A protein surface that combines a β-strand edge with nonpolar side chains poses a twofold chemical problem. Backbone amides and carbonyls need hydrogen-bonding partners, while the neighboring hydrocarbon needs cover from water. Here such a site belonged to an alpha/beta hydrolase from Bacillota, possibly one domain of it, and its partner was a 67-residue minibinder. All structures and changes in binding were computed, and none was measured experimentally.

Target sequence: MKTTKFYLAKIPVIIWSVESDKVFIYVHGKMSNKESAKLFASIAQSRGYQTISFDLPEHGERKDENYRCNVFNGVFDLRQISAYALANWKTVSLYACSLGAYFSLQAYKDCINCRYGISYQKYV

Starting binder: MITIEEAREKIKKNKNSIVLIPLDKSSPLFPEFSPKKPSYLYVYDIETNTVSEYKGEEEIKEYFKSQ

Modelled complex:
Amino acid sequence: MKTTKFYLAKIPVIIWSVESDKVFIYVHGKMSNKESAKLFASIAQSRGYQTISFDLPEHGERKDENYRCNVFNGVFDLRQISAYALANWKTVSLYACSLGAYFSLQAYKDCINCRYGISYQKYV
Amino acid sequence: MITIEEAREKIKKNKNSIVLIPLDKSSPLFPEFSPKKPSYLYVYDIETNTVSEYKGEEEIKEYFKSQ
Repeated sequence: MKTTKFYLAKIPVIIWSVESDKVFIYVHGKMSNKESAKLFASIAQSRGYQTISFDLPEHGERKDENYRCNVFNGVFDLRQISAYALANWKTVSLYACSLGAYFSLQAYKDCINCRYGISYQKYV
Repeated sequence: MITIEEAREKIKKNKNSIVLIPLDKSSPLFPEFSPKKPSYLYVYDIETNTVSEYKGEEEIKEYFKSQ
């Protein structure tokens, strides 16, 4: 399966699968990392989706950072990933586990019509 | 139906929770995508700002069948 790895600012990112107009944001849970999206991404690919996954603070490549995995930092990072996804795909959906689920509900609570690019908080 | 704040409180204590935010009408990719089968599914509807909670395998399976 095709993968593209890069950093969005300091956030380690994997984009999974061949190019498509549709993407899932995958948000991992506690004690996990961006690579845990592999099984999800392979099935999403069979249905025409790309997947974008990233490391939450203190996880994956970020264990040595002085950037704590709290709700403020987790939501901030997720909003950065969301802004990137909305800028690069027509259709954006989200799948989130446990800790990632907690952050995701906070990150999207004021987001109206995200799918059409209508700004909620200008990604702040 | 519950609020976002109620759902966030439930997720703190309800282990093995998944959140799905369907920004299009595509079929759910669950449960084959999860490394573990979830015990709780929360589906957030951004337009109504409400969360639907599905507890256990039967409710979660029924949700996906209805999509």

In the starting model, the binder's first strand paired with the target strand running through Leu94 and Ala96. The binder's first helix lay against the target helix bearing Tyr102 and Leu105, and a binder loop reached toward the target's Phe40 and Ile43. Each candidate was made from the running best, initially this design, and compared with it.

## Candidate 1

Ile4Val + Pro28Lys was predicted to strengthen binding and became the running best. The binder's shorter Val4 still packed against the target's Leu105 and Lys109. Binder Pro28 had grazed target Arg47, whereas the lysine found no steady partner. These contacts did not explain the gain, and neither mutation could be credited alone.

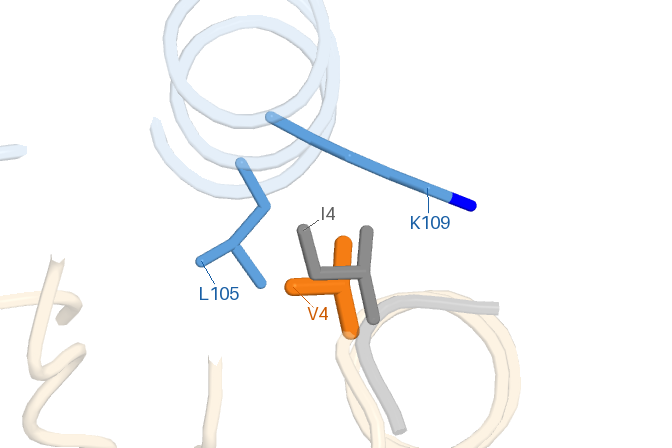
Ile4Val beside target Leu105 and Lys109, with the old side chain gray, the new one orange and target residues blue. The close-ups each come from a single predicted structure, whose polar contacts are dashed; the text follows the consensus of the predictions, so the two can differ.

## Candidate 2

With Ile21Pro + Asp24Asn, predicted affinity fell sharply, and the pair was dropped. Binder Ile21 had made a backbone hydrogen bond with target Leu94, and binder Asp24 had rested on target Thr91. The variant could not be placed reliably. Proline lacks an amide hydrogen and fits poorly within strands, so disrupted pairing was a plausible cause.

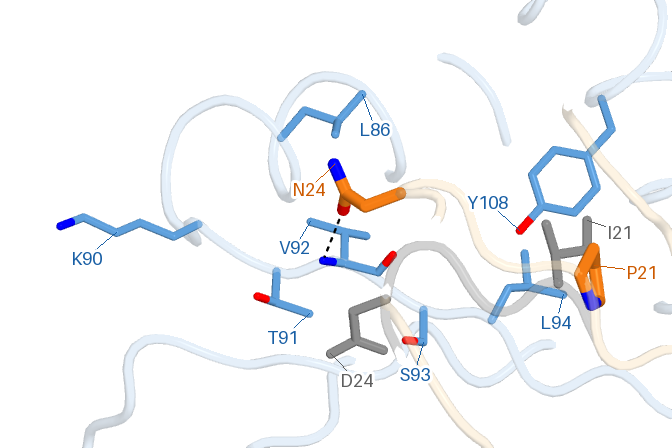
Ile21Pro + Asp24Asn near target Thr91, Leu94 and Tyr108.

## Candidate 3

Ala7Asp + Phe33His underperformed badly in silico and was discarded. Binder Ala7 had lain at the edge of target Leu105, while binder Phe33 covered target Phe40 and Ile43. No trustworthy arrangement emerged for the variant. Both mutations brought polarity to nonpolar surroundings, so either might have been responsible.

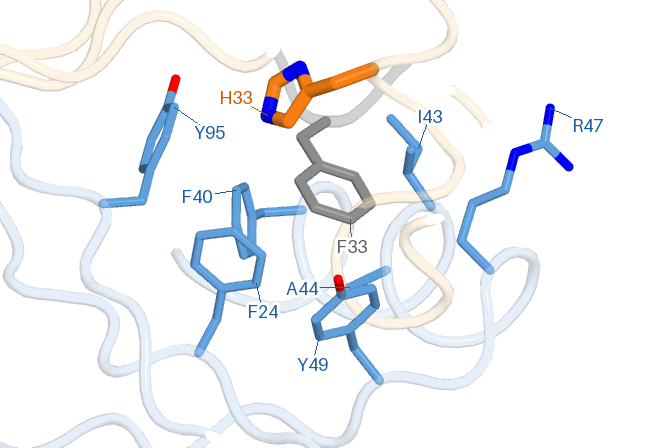
Phe33His near target Phe40 and Ile43, with the variant superimposed on the earlier pose.

## Candidate 4

Phe33Gln left computed binding about level, and the running best stood. The glutamine only brushed target Ile43, giving up the ring's packing on that residue and Phe40. Evidently the binder could do without this ring at this stage, which cast suspicion on Ala7Asp in the previous pair.

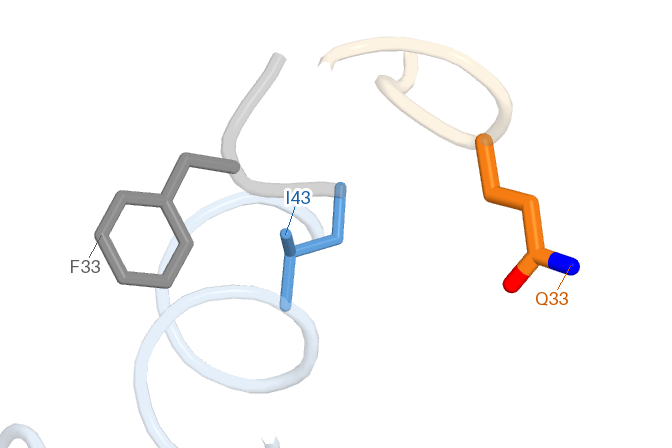
Phe33Gln beside target Ile43, with the old binder superimposed on the new pose.

## Candidate 5

Computed binding went down steeply with Ile11Arg + Phe33Glu, which was not kept. Binder Ile11 had packed on target Ala101, and Phe33 on the target's Phe40 and Ile43, but the variant's placement was uncertain. Burying a charge costs favorable interactions with water, a penalty that could have applied at either position.

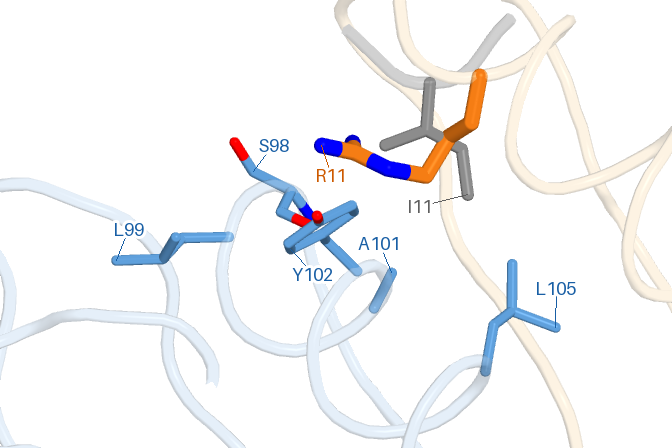
Ile11Arg near target Ala101, Tyr102 and Leu105.

## Candidate 6

Leu29Phe outperformed the running best in silico and replaced it. The leucine had leaned on target Arg47, whereas the phenylalanine settled against target Phe24 and Ser93. Binder Asp24 also gained a hydrogen bond to the backbone of target Val92, and binder Glu32 reached target Ile43. An aromatic partner for the target's ring probably helped seat the loop.

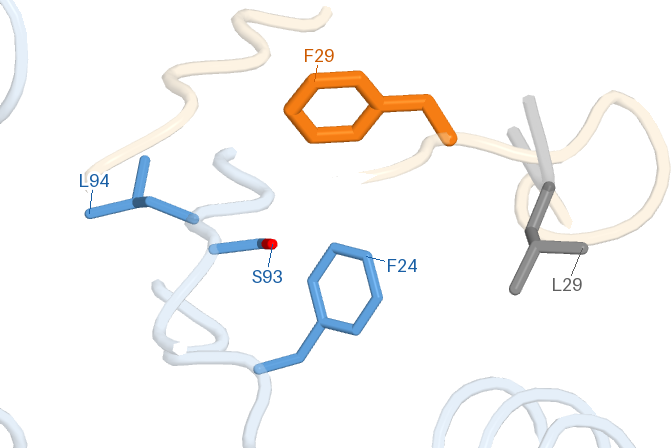
Leu29Phe beside target Phe24 and Ser93, with the old binder superimposed on the new pose.

## Candidate 7

Predicted affinity rose with Ser26Asp, and the mutation was carried forward. The serine had hydrogen-bonded to target Thr91, while the aspartate simply packed against it. An exposed loop readily accommodates a carboxylate, but this exchange of contacts offered no clear reason for the improvement.

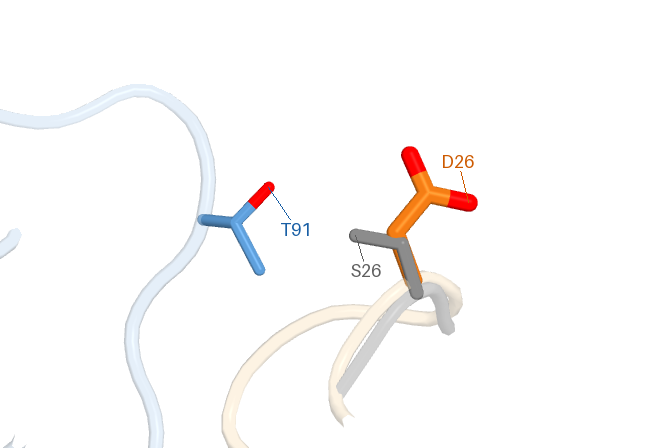
Ser26Asp beside target Thr91.

## Candidate 8

Ile18Val made little difference to predicted affinity and was not adopted. The isoleucine had touched target Tyr95 and Cys97, and the valine retained only Tyr95. Both residues are β-branched and suit a strand, and the extra reach to the cysteine appeared dispensable.

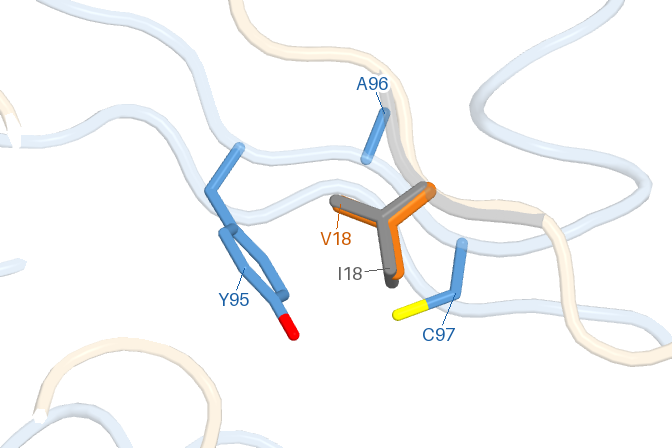
Ile18Val beside target Tyr95 and Cys97.

## Candidate 9

Phe33Tyr was predicted to weaken binding, so phenylalanine stayed. By now the binder's ring nestled among target Phe24, Phe40, Ile43, Ala44, Arg47 and Tyr49. Tyrosine kept only Phe24 and Phe40. Its hydroxyl may have fitted poorly in this enclosure, although polarity alone was an incomplete explanation, since glutamine had been tolerated before the loop acquired Phe29.

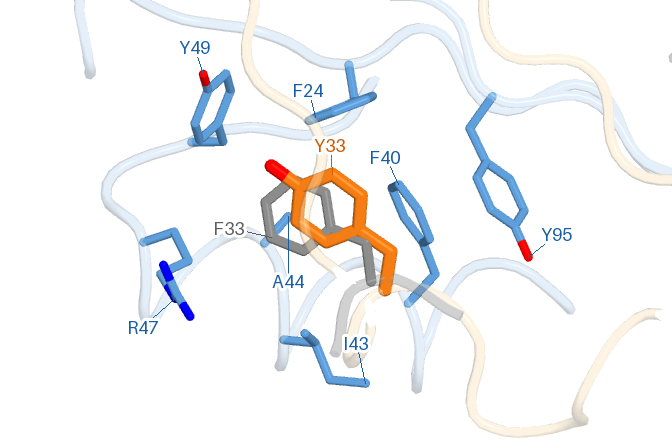
Phe33Tyr among target Phe24, Phe40, Ile43 and Arg47.

## Candidate 10

With Ala7Val, computed binding went down, and alanine was retained. The valine packed on target Leu105, which alanine had scarcely reached. More contact therefore brought no benefit. A larger side chain may have crowded the meeting of the helices, and β-branched residues also favor helices less than alanine does.

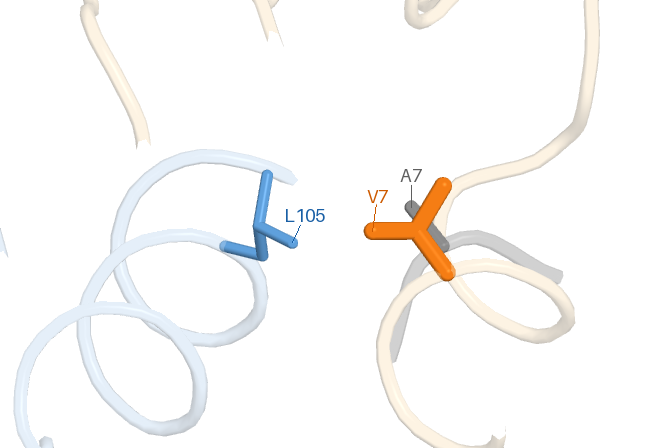
Ala7Val beside target Leu105.

## Candidate 11

Glu5Tyr + Ala7Lys was predicted to weaken binding greatly and was set aside. Binder Glu5 had formed a salt bridge with target Lys109, which tyrosine could not reproduce, and lysine brought length and charge beside target Leu105. With no dependable model of the complex, these possible costs could not be separated.

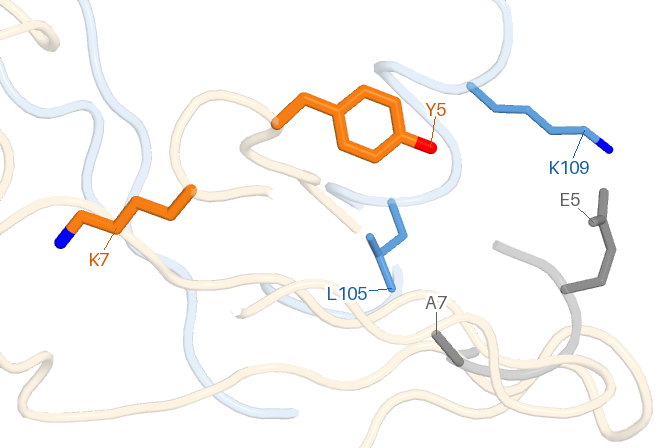
Glu5Tyr + Ala7Lys near target Leu105 and Lys109, with the variant superimposed on the earlier pose.

## Candidate 12

Lys28Leu + Tyr44Phe performed much like the running best in silico and did not displace it. Either residue at binder position 28 only skimmed target Phe24, Tyr49 and Ser93. Binder Phe44 preserved the tyrosine's packing on target Leu105 and Tyr108 and added Lys109, suggesting that the hydroxyl was unnecessary. New hydrogen bonds from binder Asn49 to target Asp110 brought no net gain.

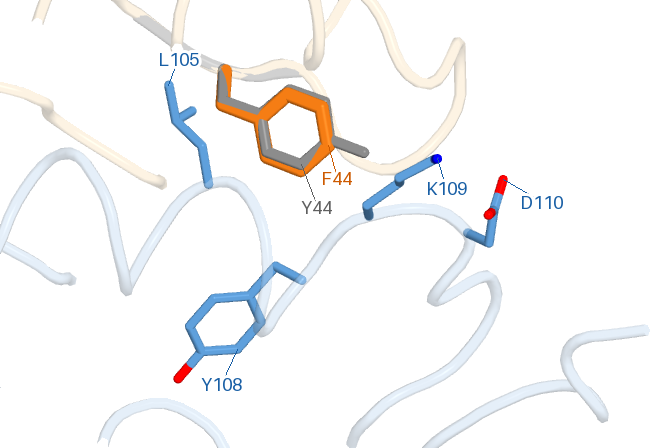
Tyr44Phe near target Leu105, Tyr108 and Lys109.

## Candidate 13

Predicted affinity fell far with Leu23Phe + Asp24Trp, and neither was kept. Binder Phe23 preserved the leucine's backbone bond to target Val92 and spread onto more residues, including target Ser82 and Leu86. The tryptophan, however, lost the aspartate's hydrogen bond to that valine's backbone and its salt bridge with target Arg115. Two bulky rings may have been too much at the strand's end.

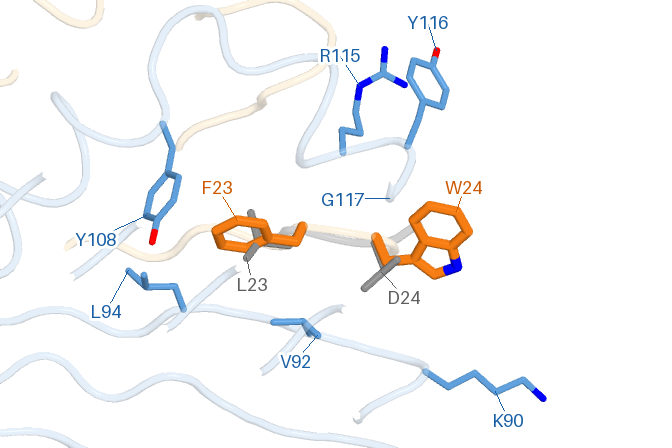
Leu23Phe + Asp24Trp near target Val92, Tyr108 and Arg115.

## Candidate 14

Val19Ile underperformed by a wide margin in silico and was rejected. The isoleucine kept the backbone bond to target Ala96 and the packing on target Ala101 and Leu105, and also pressed against Ala96. Meanwhile, binder Arg8 lost its hydrogen bond to target Tyr102 and approached the like-charged target Lys109. One added methylene apparently overfilled a tight space and disturbed the neighboring helix contacts.

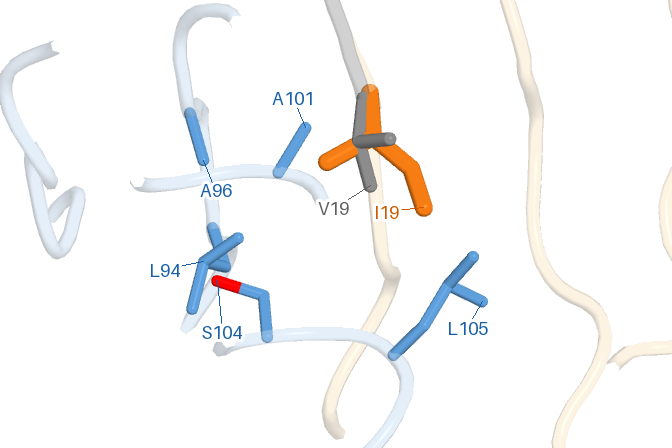
Val19Ile among target Ala96, Ala101 and Leu105.

## Candidate 15

Ile21Asn + Phe33Ile sent computed binding sharply down and was not retained. The asparagine maintained backbone pairing with target Leu94 and hydrogen-bonded to target Tyr108, but lost contact with target Ser104. Binder Ile33 merely grazed target Ile43 and Tyr95, and the whole binder shifted. Weaker nonpolar packing at either site could have contributed.

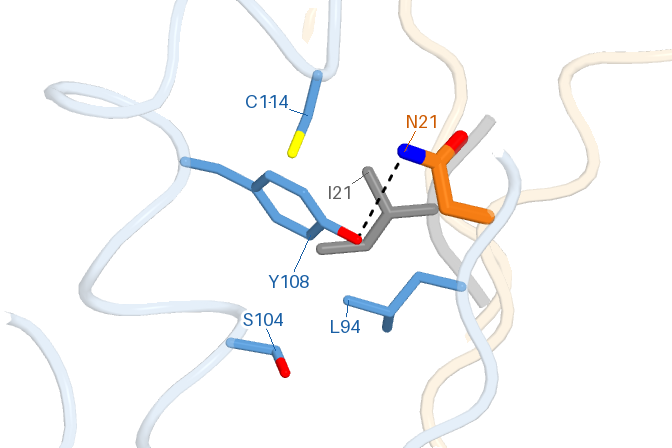
Ile21Asn near target Leu94, Ser104 and Tyr108.

## Candidate 16

Computed binding went up with Asp24Thr + Tyr44His, making this the running best. The threonine gave up the salt bridge to target Arg115 but packed on target Thr91 and Val92 and added a backbone-to-backbone hydrogen bond with Val92. The histidine covered target Leu105 and Tyr108 as tyrosine had. Extended strand pairing, which suits threonine, was a reasonable explanation, though neither mutation was tested alone.

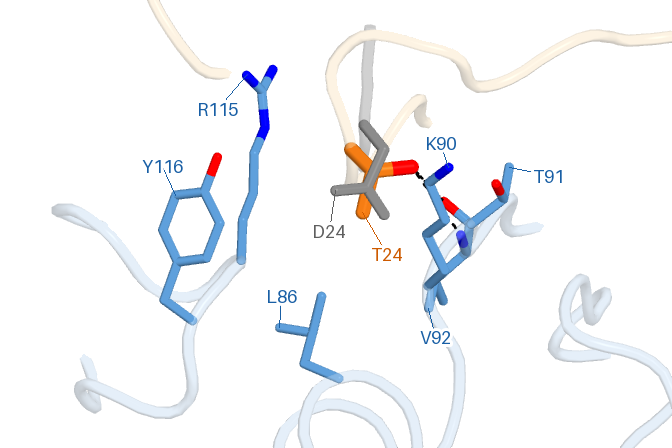
Asp24Thr near target Thr91, Val92 and Arg115.

## Candidate 17

Leu23Ser + Asp26Phe was predicted to weaken binding severely and was dropped. Binder Leu23 had paired with target Val92 and packed on it, Leu94 and Tyr108. The serine instead hydrogen-bonded to target Ser93, and the binder moved. Binder Phe26 found no lasting partner, whereas the aspartate had by then been hydrogen-bonding to target Thr91. Both losses probably loosened the loop.

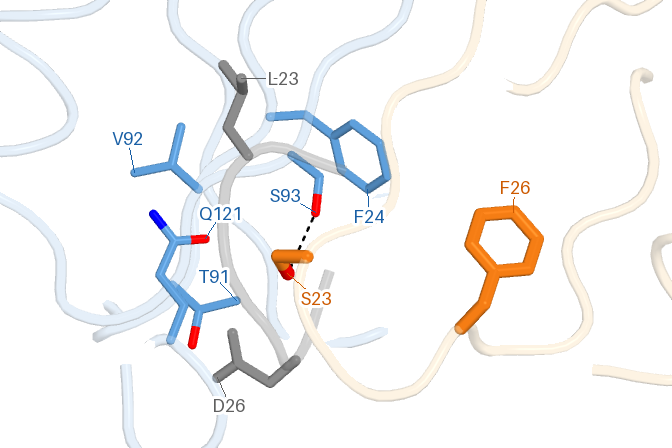
Leu23Ser + Asp26Phe near target Thr91, Val92 and Ser93, with the old binder superimposed on the new pose.

## Candidate 18

With Ala7Asn + Glu32Asp, predicted affinity fell markedly, leaving the running best in place. Binder Asp32 preserved the salt bridge to target Arg47, and Asn7, like alanine, hardly touched target Leu105. Yet binder Glu5 lost its bridge to target Lys109, and binder Arg8 came off Leu105. This pointed to a disturbed helix, consistent with the other replacements of Ala7, without ruling out Glu32Asp.

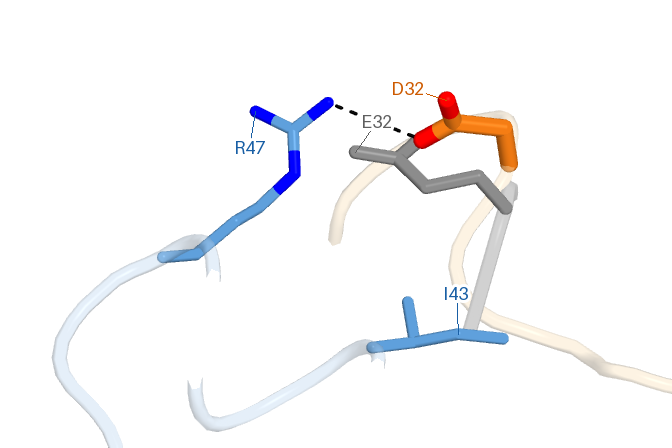
Glu32Asp near target Ile43 and Arg47.

## The resulting design

The best design overall was candidate 16, carrying Ile4Val + Asp24Thr + Ser26Asp + Pro28Lys + Leu29Phe + Tyr44His. It far outperformed the starting binder in silico, and its interface was modelled with confidence.

Final binder: MITVEEAREKIKKNKNSIVLIPLTKDSKFFPEFSPKKPSYLYVHDIETNTVSEYKGEEEIKEYFKSQ

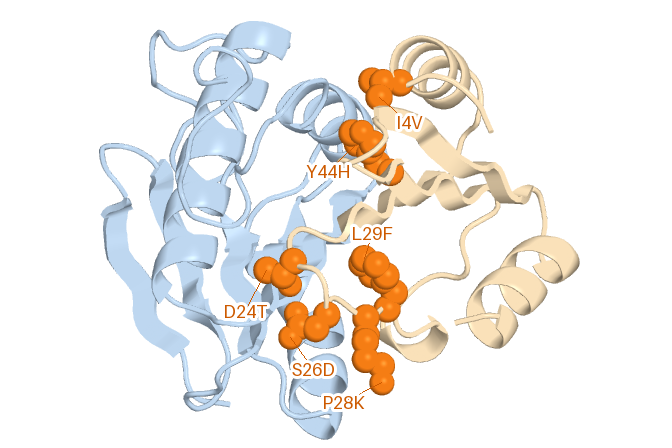
The final complex, with the target pale blue, the binder pale orange and side chains that differ from the start as orange spheres.

## What this target wants

The predictions favored a paired strand flanked by closely fitted side chains. Binder positions 17, 19, 21, 23 and 24 supplied backbone bonds along the target from Ser98 to Val92. Valine suited position 19, while isoleucine at 21, leucine at 23 and threonine at 24 were supported only by paired mutations. In the binder's loop, aspartate was favored at 26, as was phenylalanine at 29 against target Phe24 and, with that in place, at 33 against target Phe40 and Ile43.

Facing the target's helix, the best models had a small alanine at binder position 7, nonpolar Ile11, hydrogen bonds from Arg8 and a ring at 44. Binder Glu5 and Glu32 met target Lys109 and Arg47 in salt bridges. The predictions argued against extra bulk at 7 or 19 and a ring hydroxyl at 33 and, less conclusively, against proline in the paired strand, charges facing nonpolar patches and large rings at 23 and 24.